# Mutating a minibinder against an archaeal exosome protein

The target was an exosome protein from Archaea.

Target sequence: MEKRLEVEIQVIIHATEDSQKLFDAFAEIFDLSQDDFTMQNLQGHYDNPIILVHGKIKKKKAIHFVKTMLSHIPKNEIDEIIEDLDNRCDGSGLYMRISKQSLVQGKVEPANEDPIKLKIYTPIYTQKDLIKTYSELLTSTI

Starting binder sequence: MEKLVKKIIKLLEQFIKNPKTSKDAKKPAKKILKLAKKILKNPSKIKEYAQEIKQIMYSNKSFNQLEFMAEIFIEELIKAVQ

Computed backbone of the complex, before any changes:
């Protein structure tokens, strides 16, 4: 049975960073184009330019994204995430963070600081099954 | 630095008052608001309070529960005090 997946992607691009490098990495690693994202030009407190990048992908694109992401993360790191799922998911989804800087260099690594923020959603049958559902998602064969 | 903290406080108060904001989103926002107010009262402890805000902000359940501008200003605060 195919899972219905949605992935919400959020990342902040600082004034000193090259946004094209990030979009190139999304395209090369995840097969996502700039059309999958919206960009909002903002200014921070010190009048510094900030670009807020936001994407929401569904179905085939979301499945490919999750499959590819999981294939790049070592199993021991996946196991650590699974053991911590009480702190990483709720009814709205599974929350993950990957390194923006690593992605620009062609690597997919979990990270907490200056991250690409991800929310992965799949329908759950009951709230009791929340941990089981996302644990199964994280262990799915790629 | 004081102006940035006051902007964070204002945005968090607006976020918490918004009836569309879920109870789960209000909880971390209220914790961050309390810490931001402590910074105004005790500016010499700004590194300690900013570190506590960072822990709440980077918890895995805080994604998309804050408005983008509040999140941006909080990240600017964290960066400025490290």
């Amino acid at each position: 049975m195919e899972k219905r997946l949605e992935v919400e992607i959020q990342v902040i691009i600082h004034a000193t960073e090259d946004s094209q490098k990030l979009f190139d990495a999304f395209a090369e690693i995840f097969d996502l184009s700039q059309d999958d994202f919206t960009m909002q030009n903002l200014q921070g407190h010190y009048d510094n330019p900030i670009i807020l990048v936001h994407g929401k992908i569904k179905k085939k694109k979301a499945i490919h994204f999750v499959k590819t992401m999981l294939s790049h993360i070592p199993k021991n790191e996946i196991d650590e995430i699974i053991e911590d799922l009480d702190n990483r998911c709720d009814g709205s989804g599974l929350y993950m963070r990957i390194s923006k800087q690593s992605l620009v260099q062609g690597k997919v690594e979990p990270a907490n600081e200056d991250p690409i923020k991800l929310k992965i959603y799949t329908p759950i049958y009951t709230q009791k099954d929340l941990i089981k559902t996302y644990s199964e998602l994280l262990t799915s064969t790629i | 630095m004081e102006k940035l903290v006051k902007k964070i406080i204002k945005l968090l108060e607006q976020f918490i008052k918004n009836p569309k904001t879920s109870k789960d989103a209000k909880k971390p926002a209220k914790k961050i608001l309390k810490l931001a107010k402590k910074i105004l009262k005790n500016p010499s402890k700004i590194k300690e309070y900013a570190q506590e805000i960072k822990q709440i902000m980077y918890s895995n359940k805080s994604f998309n529960q804050l408005e983008f501008m509040a999140e941006i200003f909080i990240e600017e605060l964290i960066k400025a005090v490290q």

All structures and outcomes described here were computed, and none was confirmed by experiment.

## 1. I72R

Computationally, the binder carrying I72R bound less well than the starting design, the initial baseline. In helix 5, I72 had grazed the target's I12, L42 and I50, whereas the mutant could not be placed reliably. A long, charged side chain probably suited that hydrophobic patch poorly, and the mutation was dropped.

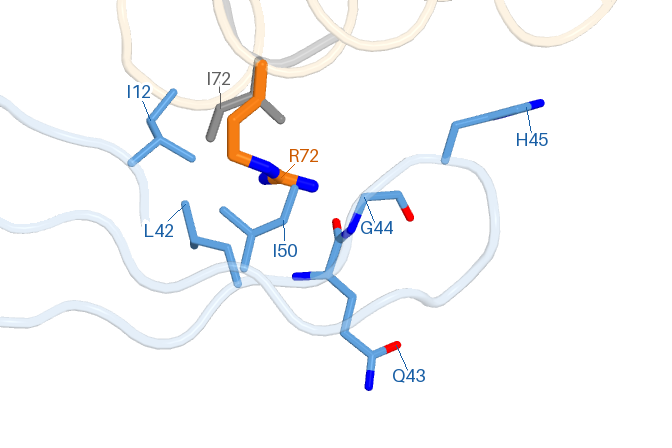
I72R laid onto the earlier pose, with the old side chain in gray, the new one in orange and target residues, including I12, L42 and I50, in blue. Each close-up shows one of several predicted models, with close polar atoms joined by dashes; the description keeps to bonds found in a majority of the models.

## 2. K61V and I72M

As a result of K61V and I72M, predicted affinity was lost, and neither was kept. K61, in helix 4, had hydrogen-bonded to the backbone of target D86 and leaned on N87. Valine cannot make that side-chain bond, while methionine changed the shape facing the hydrophobic patch. No dependable binding mode emerged, and either mutation could have been responsible.

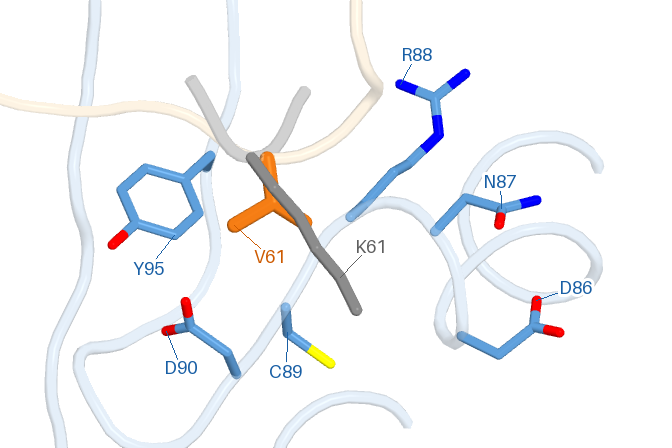
K61V beside target residues D86 to D90 and Y95.

## 3. F63K

Once F63K was introduced, the design became a weaker binder in the prediction, so the baseline stood. This helix 4 phenylalanine had rested against the target's Q10, Y95, K117 and K119. The mutant's position was uncertain, but exchanging a nonpolar ring for a positive charge beside two target lysines plausibly cost packing and added repulsion.

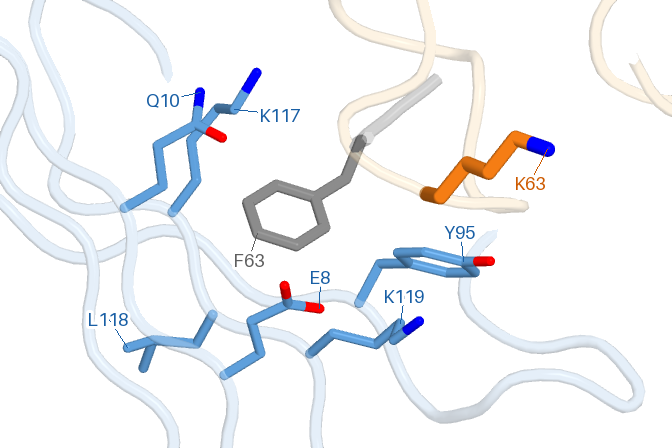
F63K laid onto the earlier pose, near target Q10, Y95, K117 and K119.

## 4. K54R and E71S

Relative to the baseline, K54R with E71S made a poorer predicted binder and was set aside. Both original residues had formed salt bridges, K54 in helix 3 with target E113, and E71 in helix 5 with target K117. Arginine preserves the charge and serine does not, which made E71S the likelier culprit, although neither was tested alone and the modelled complex was unreliable.

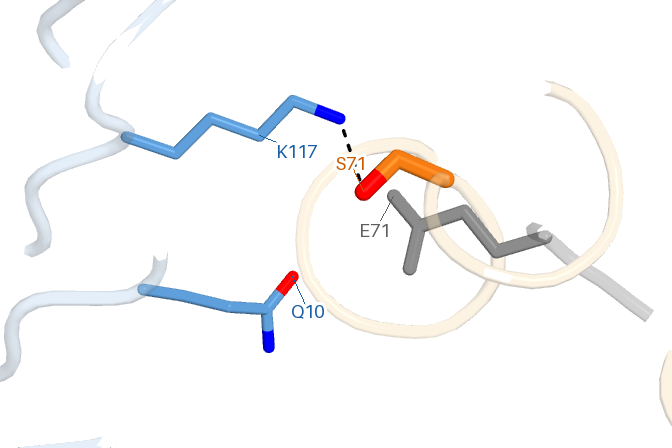
E71S with target Q10 and K117.

## 5. Y58N

If the binder carried Y58N, its complex was expected to form about as readily as before. Y58, in helix 3, had lain against target E113, while asparagine found no lasting partner. Binder K61 also let go of target D86 and N87, but the backbones of binder S62 and N64 gained hydrogen bonds to target N87 and K117, respectively. These changes may have cancelled out, and Y58 stayed.

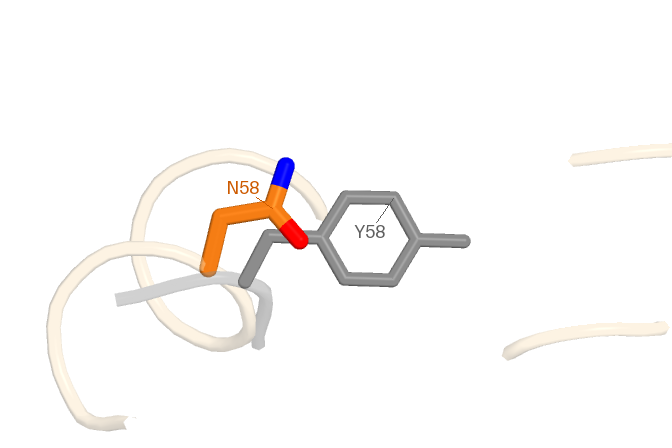
Y58N with the old binder laid onto the new pose and no target residue near enough to draw.

## 6. F63S and E76D

With F63S and E76D in place, predicted binding fell, and both were discarded. Serine removed the ring that had met target Y95 and its neighbours. Aspartate shortened E76 in helix 5, which had touched target G44 and H45 and hydrogen-bonded to the H45 backbone. The mutant had no trustworthy pose, and the two effects could not be separated.

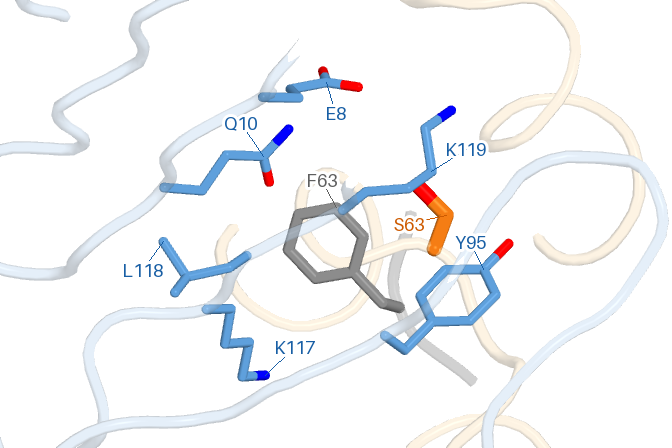
F63S facing target Q10, Y95, K117 and K119.

## 7. E75K and E76R

In the computation, the binder carrying E75K and E76R compared unfavorably with the baseline, which was retained. E75 had only brushed target I12, whereas E76 had engaged the target's H45 loop. Arginine cannot accept hydrogen bonds as a carboxylate does, which may have mattered, but two charges on helix 5 were reversed together and the new contacts were unresolved.

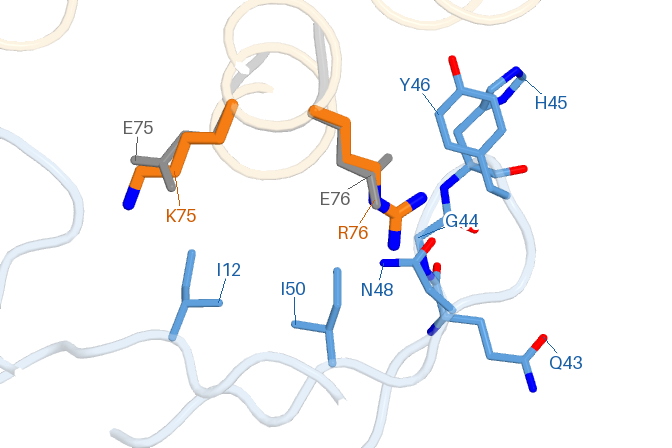
E75K and E76R laid onto the earlier pose, near target I12, G44, H45 and Y46.

## 8. K7Y

K7Y resulted in a loss of predicted affinity and was not carried forward. K7, in helix 1, had both packed against target H45 and hydrogen-bonded to it. No convincing placement was found for the mutant, perhaps because a stiff, bulky ring could not reproduce the fit of the flexible lysine.

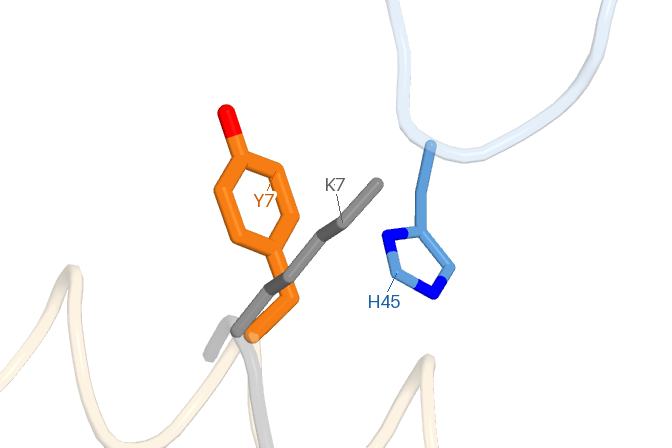
K7Y next to target H45.

## 9. N60V

Once N60V was introduced, modelled binding became neither tighter nor weaker. This binder loop residue traded its packing against target R88 for a backbone hydrogen bond to R97, a bond requiring no particular side chain. Binder K61 meanwhile lost its bond to the target's D86 backbone. The exchange looked roughly even, and the baseline kept N60.

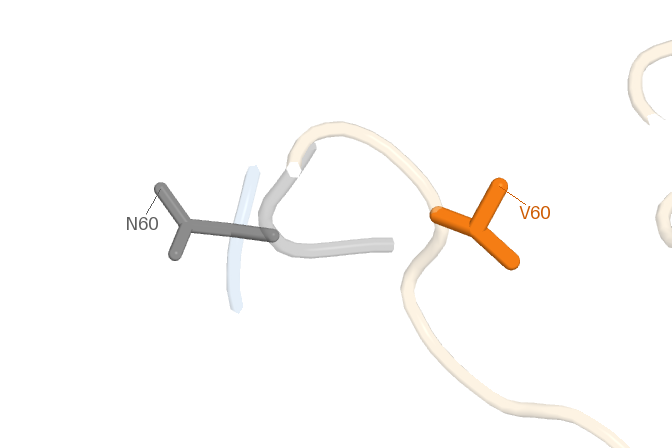
N60V with the old binder laid onto the new pose and no target residue within drawing distance.

## 10. K61Y

Compared with the baseline, K61Y made a far better predicted binder. Where lysine had contacted target D86 and N87, tyrosine hydrogen-bonded to R88 and N112 and packed against R88 and R97. The ring offered a flat face to the arginines and its hydroxyl a polar tip, a combination that probably anchored helix 4.

Elsewhere, the backbones of binder N60 and N64 gained bonds to target R97 and K117, respectively, and binder E76 reached target Y46, although K54 lost its salt bridge to target E113. This mutant became the baseline.

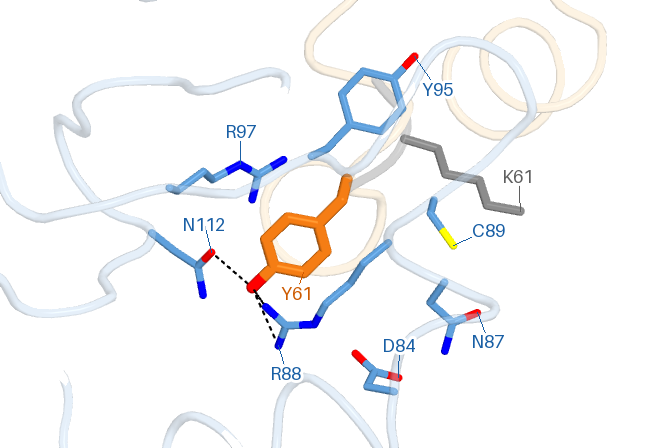
K61Y among target N87, R88, R97 and N112.

## 11. K7Q

If the binder also took K7Q, the complex was predicted to form less readily, so lysine was kept. Glutamine preserved the hydrogen bond to target H45 but not the packing, and binder F68 and M69 lost their respective contacts with target I12 and L42. Together with K7Y, this suggested that lysine's reach or charge mattered beyond the hydrogen bond alone.

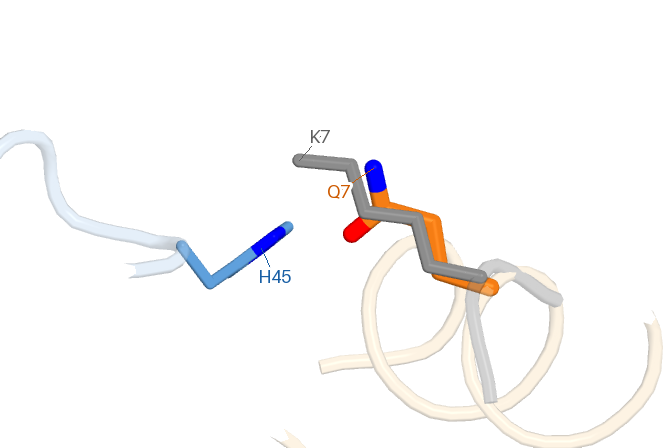
K7Q alongside target H45.

## 12. L4D

With L4D in place, computed binding fell sharply, and the mutation was rejected. L4, in helix 1, had sat against target H45, and the mutant could not be positioned with confidence. A short carboxylate, costly to strip of water, was presumably a poor substitute for leucine's nonpolar surface against the histidine ring.

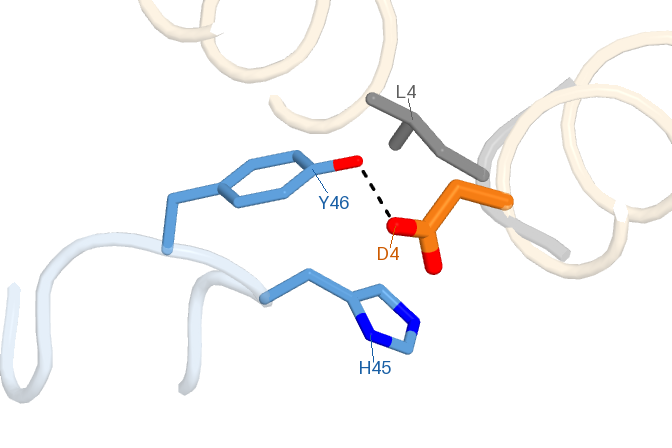
L4D near target H45 and Y46.

## 13. F68P

Computationally, the binder carrying F68P bound more favorably than the baseline and replaced it. Phenylalanine had contacted target Q10, I12 and L52, while proline kept only L52. However, binder S62 now met target Y95, and binder N64 hydrogen-bonded to the backbone of target M96. Proline is often tolerated near the start of a helix, as here in helix 5, and its small size may have let the preceding segment settle closer.

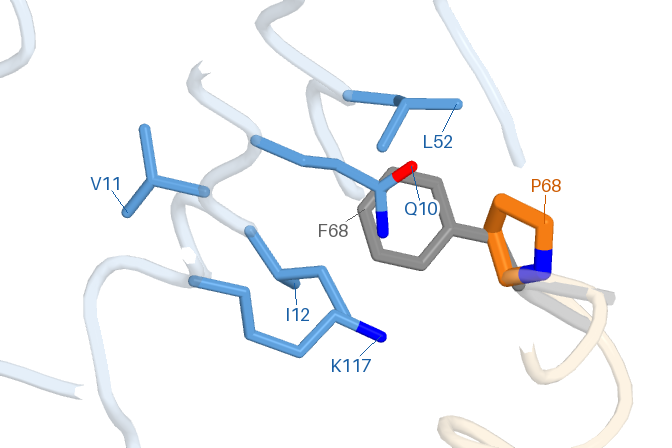
F68P against target Q10, I12 and L52.

## 14. E76D

As a result of E76D, predicted affinity was neither gained nor lost, and glutamate stayed. Aspartate gave up target G44 but retained the packing with H45 and Y46 and the hydrogen bonds to N48 and the H45 backbone. Binder L4 gained contact with target Y46, and binder S22 and Q65 bonded to target D90, while E71 stopped packing against target K117. In this background, either carboxylate apparently served.

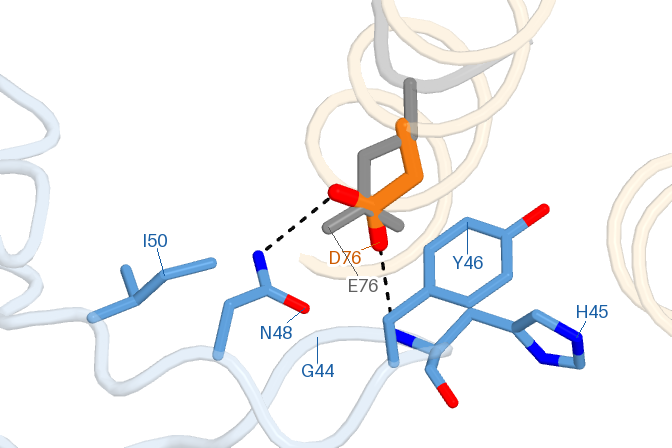
E76D with target G44, H45, Y46 and N48.

## 15. S22A

Once S22A was introduced, the design was predicted to bind neither more nor less tightly, leaving the baseline unchanged. The loop serine had only skimmed target D90, and alanine made no persistent contact. Binder S62 slipped off target Y95, but neither interaction seemed to contribute much.

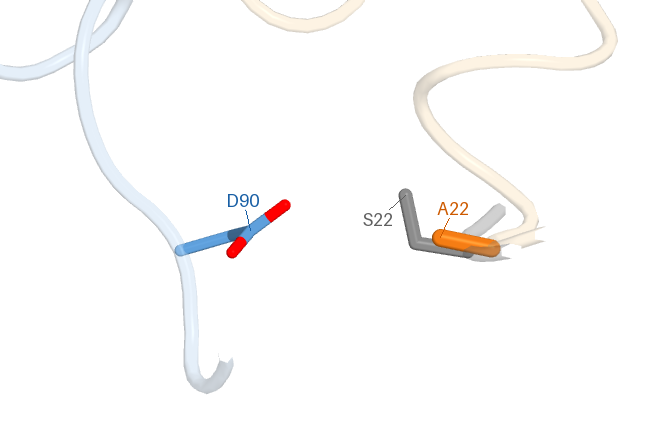
S22A near target D90.

## 16. D24K and F63L

Relative to the baseline, D24K with F63L made a much stronger predicted binder, and both were carried forward. D24, in helix 2, had held a negative charge close to target D90, whereas lysine hydrogen-bonded to the backbone of target D86 and C89. Binder F63 by now only grazed target R97, as did its leucine replacement.

The binder also gained hydrogen bonds from the S59 backbone to target N87 and from Q65 to target D90, while S62 left target Y95. Replacing repulsion with hydrogen bonds at position 24 was an appealing explanation, but no mutant isolated it from F63L.

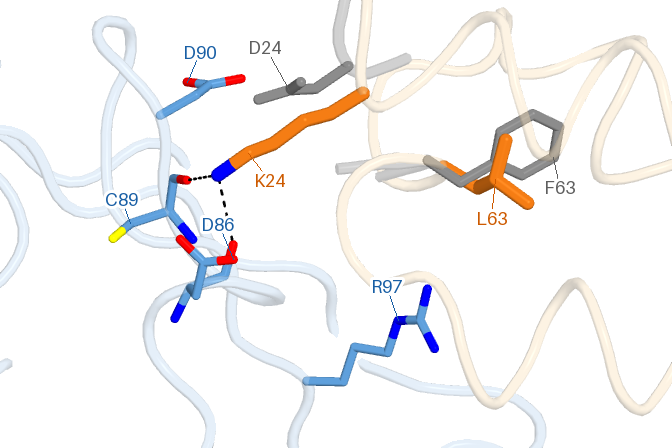
D24K and F63L with target D86, C89, D90 and R97.

## 17. L66P

If the binder underwent L66P, its complex was expected to form far less readily, so leucine remained. This loop residue had made only glancing contact with target K117, and proline made none that lasted, which hardly explained so large a drop. However, binder Q65 lost its hydrogen bonds to target D90 and Y95, and binder E71 came off target I12. Proline's restricted backbone may have distorted the link between helices 4 and 5.

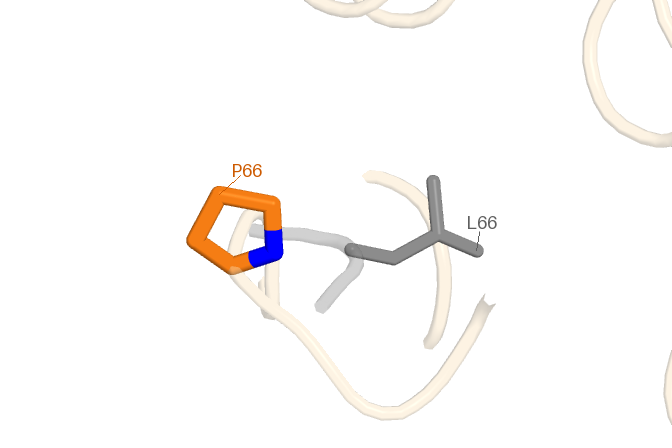
L66P with the old binder laid onto the new pose and no target residue close enough to show.

## 18. L4T and E76F

With L4T and E76F in place, predicted binding dropped steeply, and neither was retained. L4 had packed against target H45, while E76 had lain along target G44 to Y46 and bonded to N48 and the H45 backbone. Threonine offers less nonpolar surface, and phenylalanine cannot make those hydrogen bonds. Either could have loosened the hold on this loop, but the mutant gave no reliable complex to inspect.

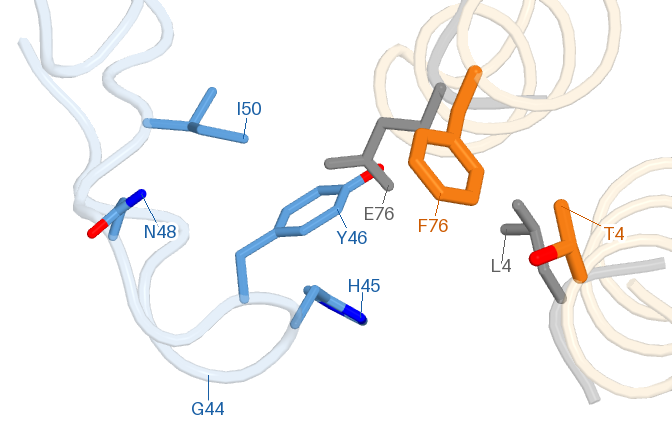
L4T and E76F around target G44, H45, Y46 and N48.

## 19. Y58N

Computationally, the binder carrying Y58N in this later background bound comparably to the baseline, and the mutation was not adopted. Asparagine kept the backbone hydrogen bond to target R97 and the packing against N112, but lost E113. Binder K54 regained its salt bridge with that target glutamate, perhaps compensating for the missing ring.

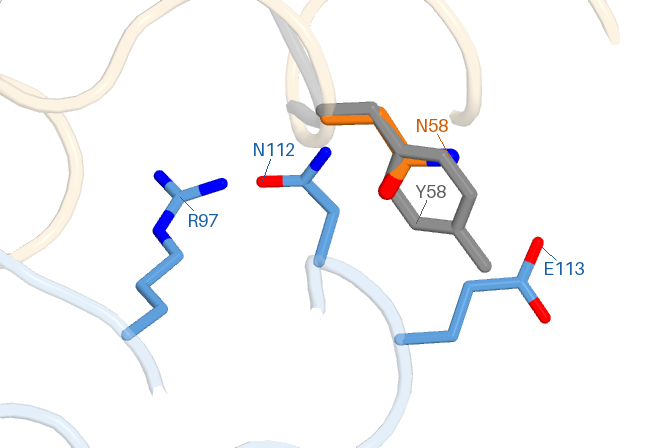
Y58N beside target R97, N112 and E113.

## The final design and what the target wants

The best design combined K61Y, F68P, D24K and F63L. It had a confidently modelled interface and was predicted to bind far better than the start.

Final binder sequence: MEKLVKKIIKLLEQFIKNPKTSKKAKKPAKKILKLAKKILKNPSKIKEYAQEIKQIMYSNYSLNQLEPMAEIFIEELIKAVQ

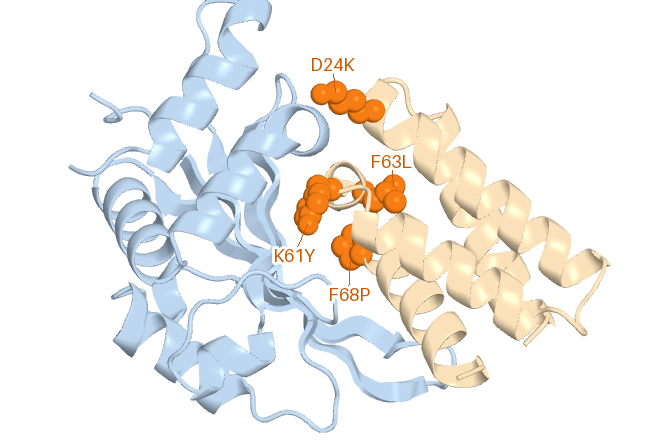
The whole final complex, with the target in pale blue, the binder in pale orange and side chains differing from the start as orange spheres.

At the target's H45 loop, the predictions favored a binder with nonpolar leucine at position 4, lysine at 7 and a carboxylate at 76. Over the target's hydrophobic strand residues I12, L42, I50 and L52, they favored compact proline at 68, alongside the nonpolar M69 and I72. Nearby, binder E71 paired with target K117.

Around target R88, R97 and N112, tyrosine at binder position 61 gave the clearest predicted gain from a single mutation. Lysine at 24, facing the acidic stretch around target D86 and D90, was favored in combination with leucine at 63. The binder's polar N64 and Q65 and the backbone of residues 57 to 60 supplied further hydrogen bonds, while positions 22, 58 and 60 tolerated the substitutions tried.

The predictions argued against aspartate at binder position 4, tyrosine or glutamine at 7, proline at 66 and, at least in the starting pose, a positive charge at 63 or 72.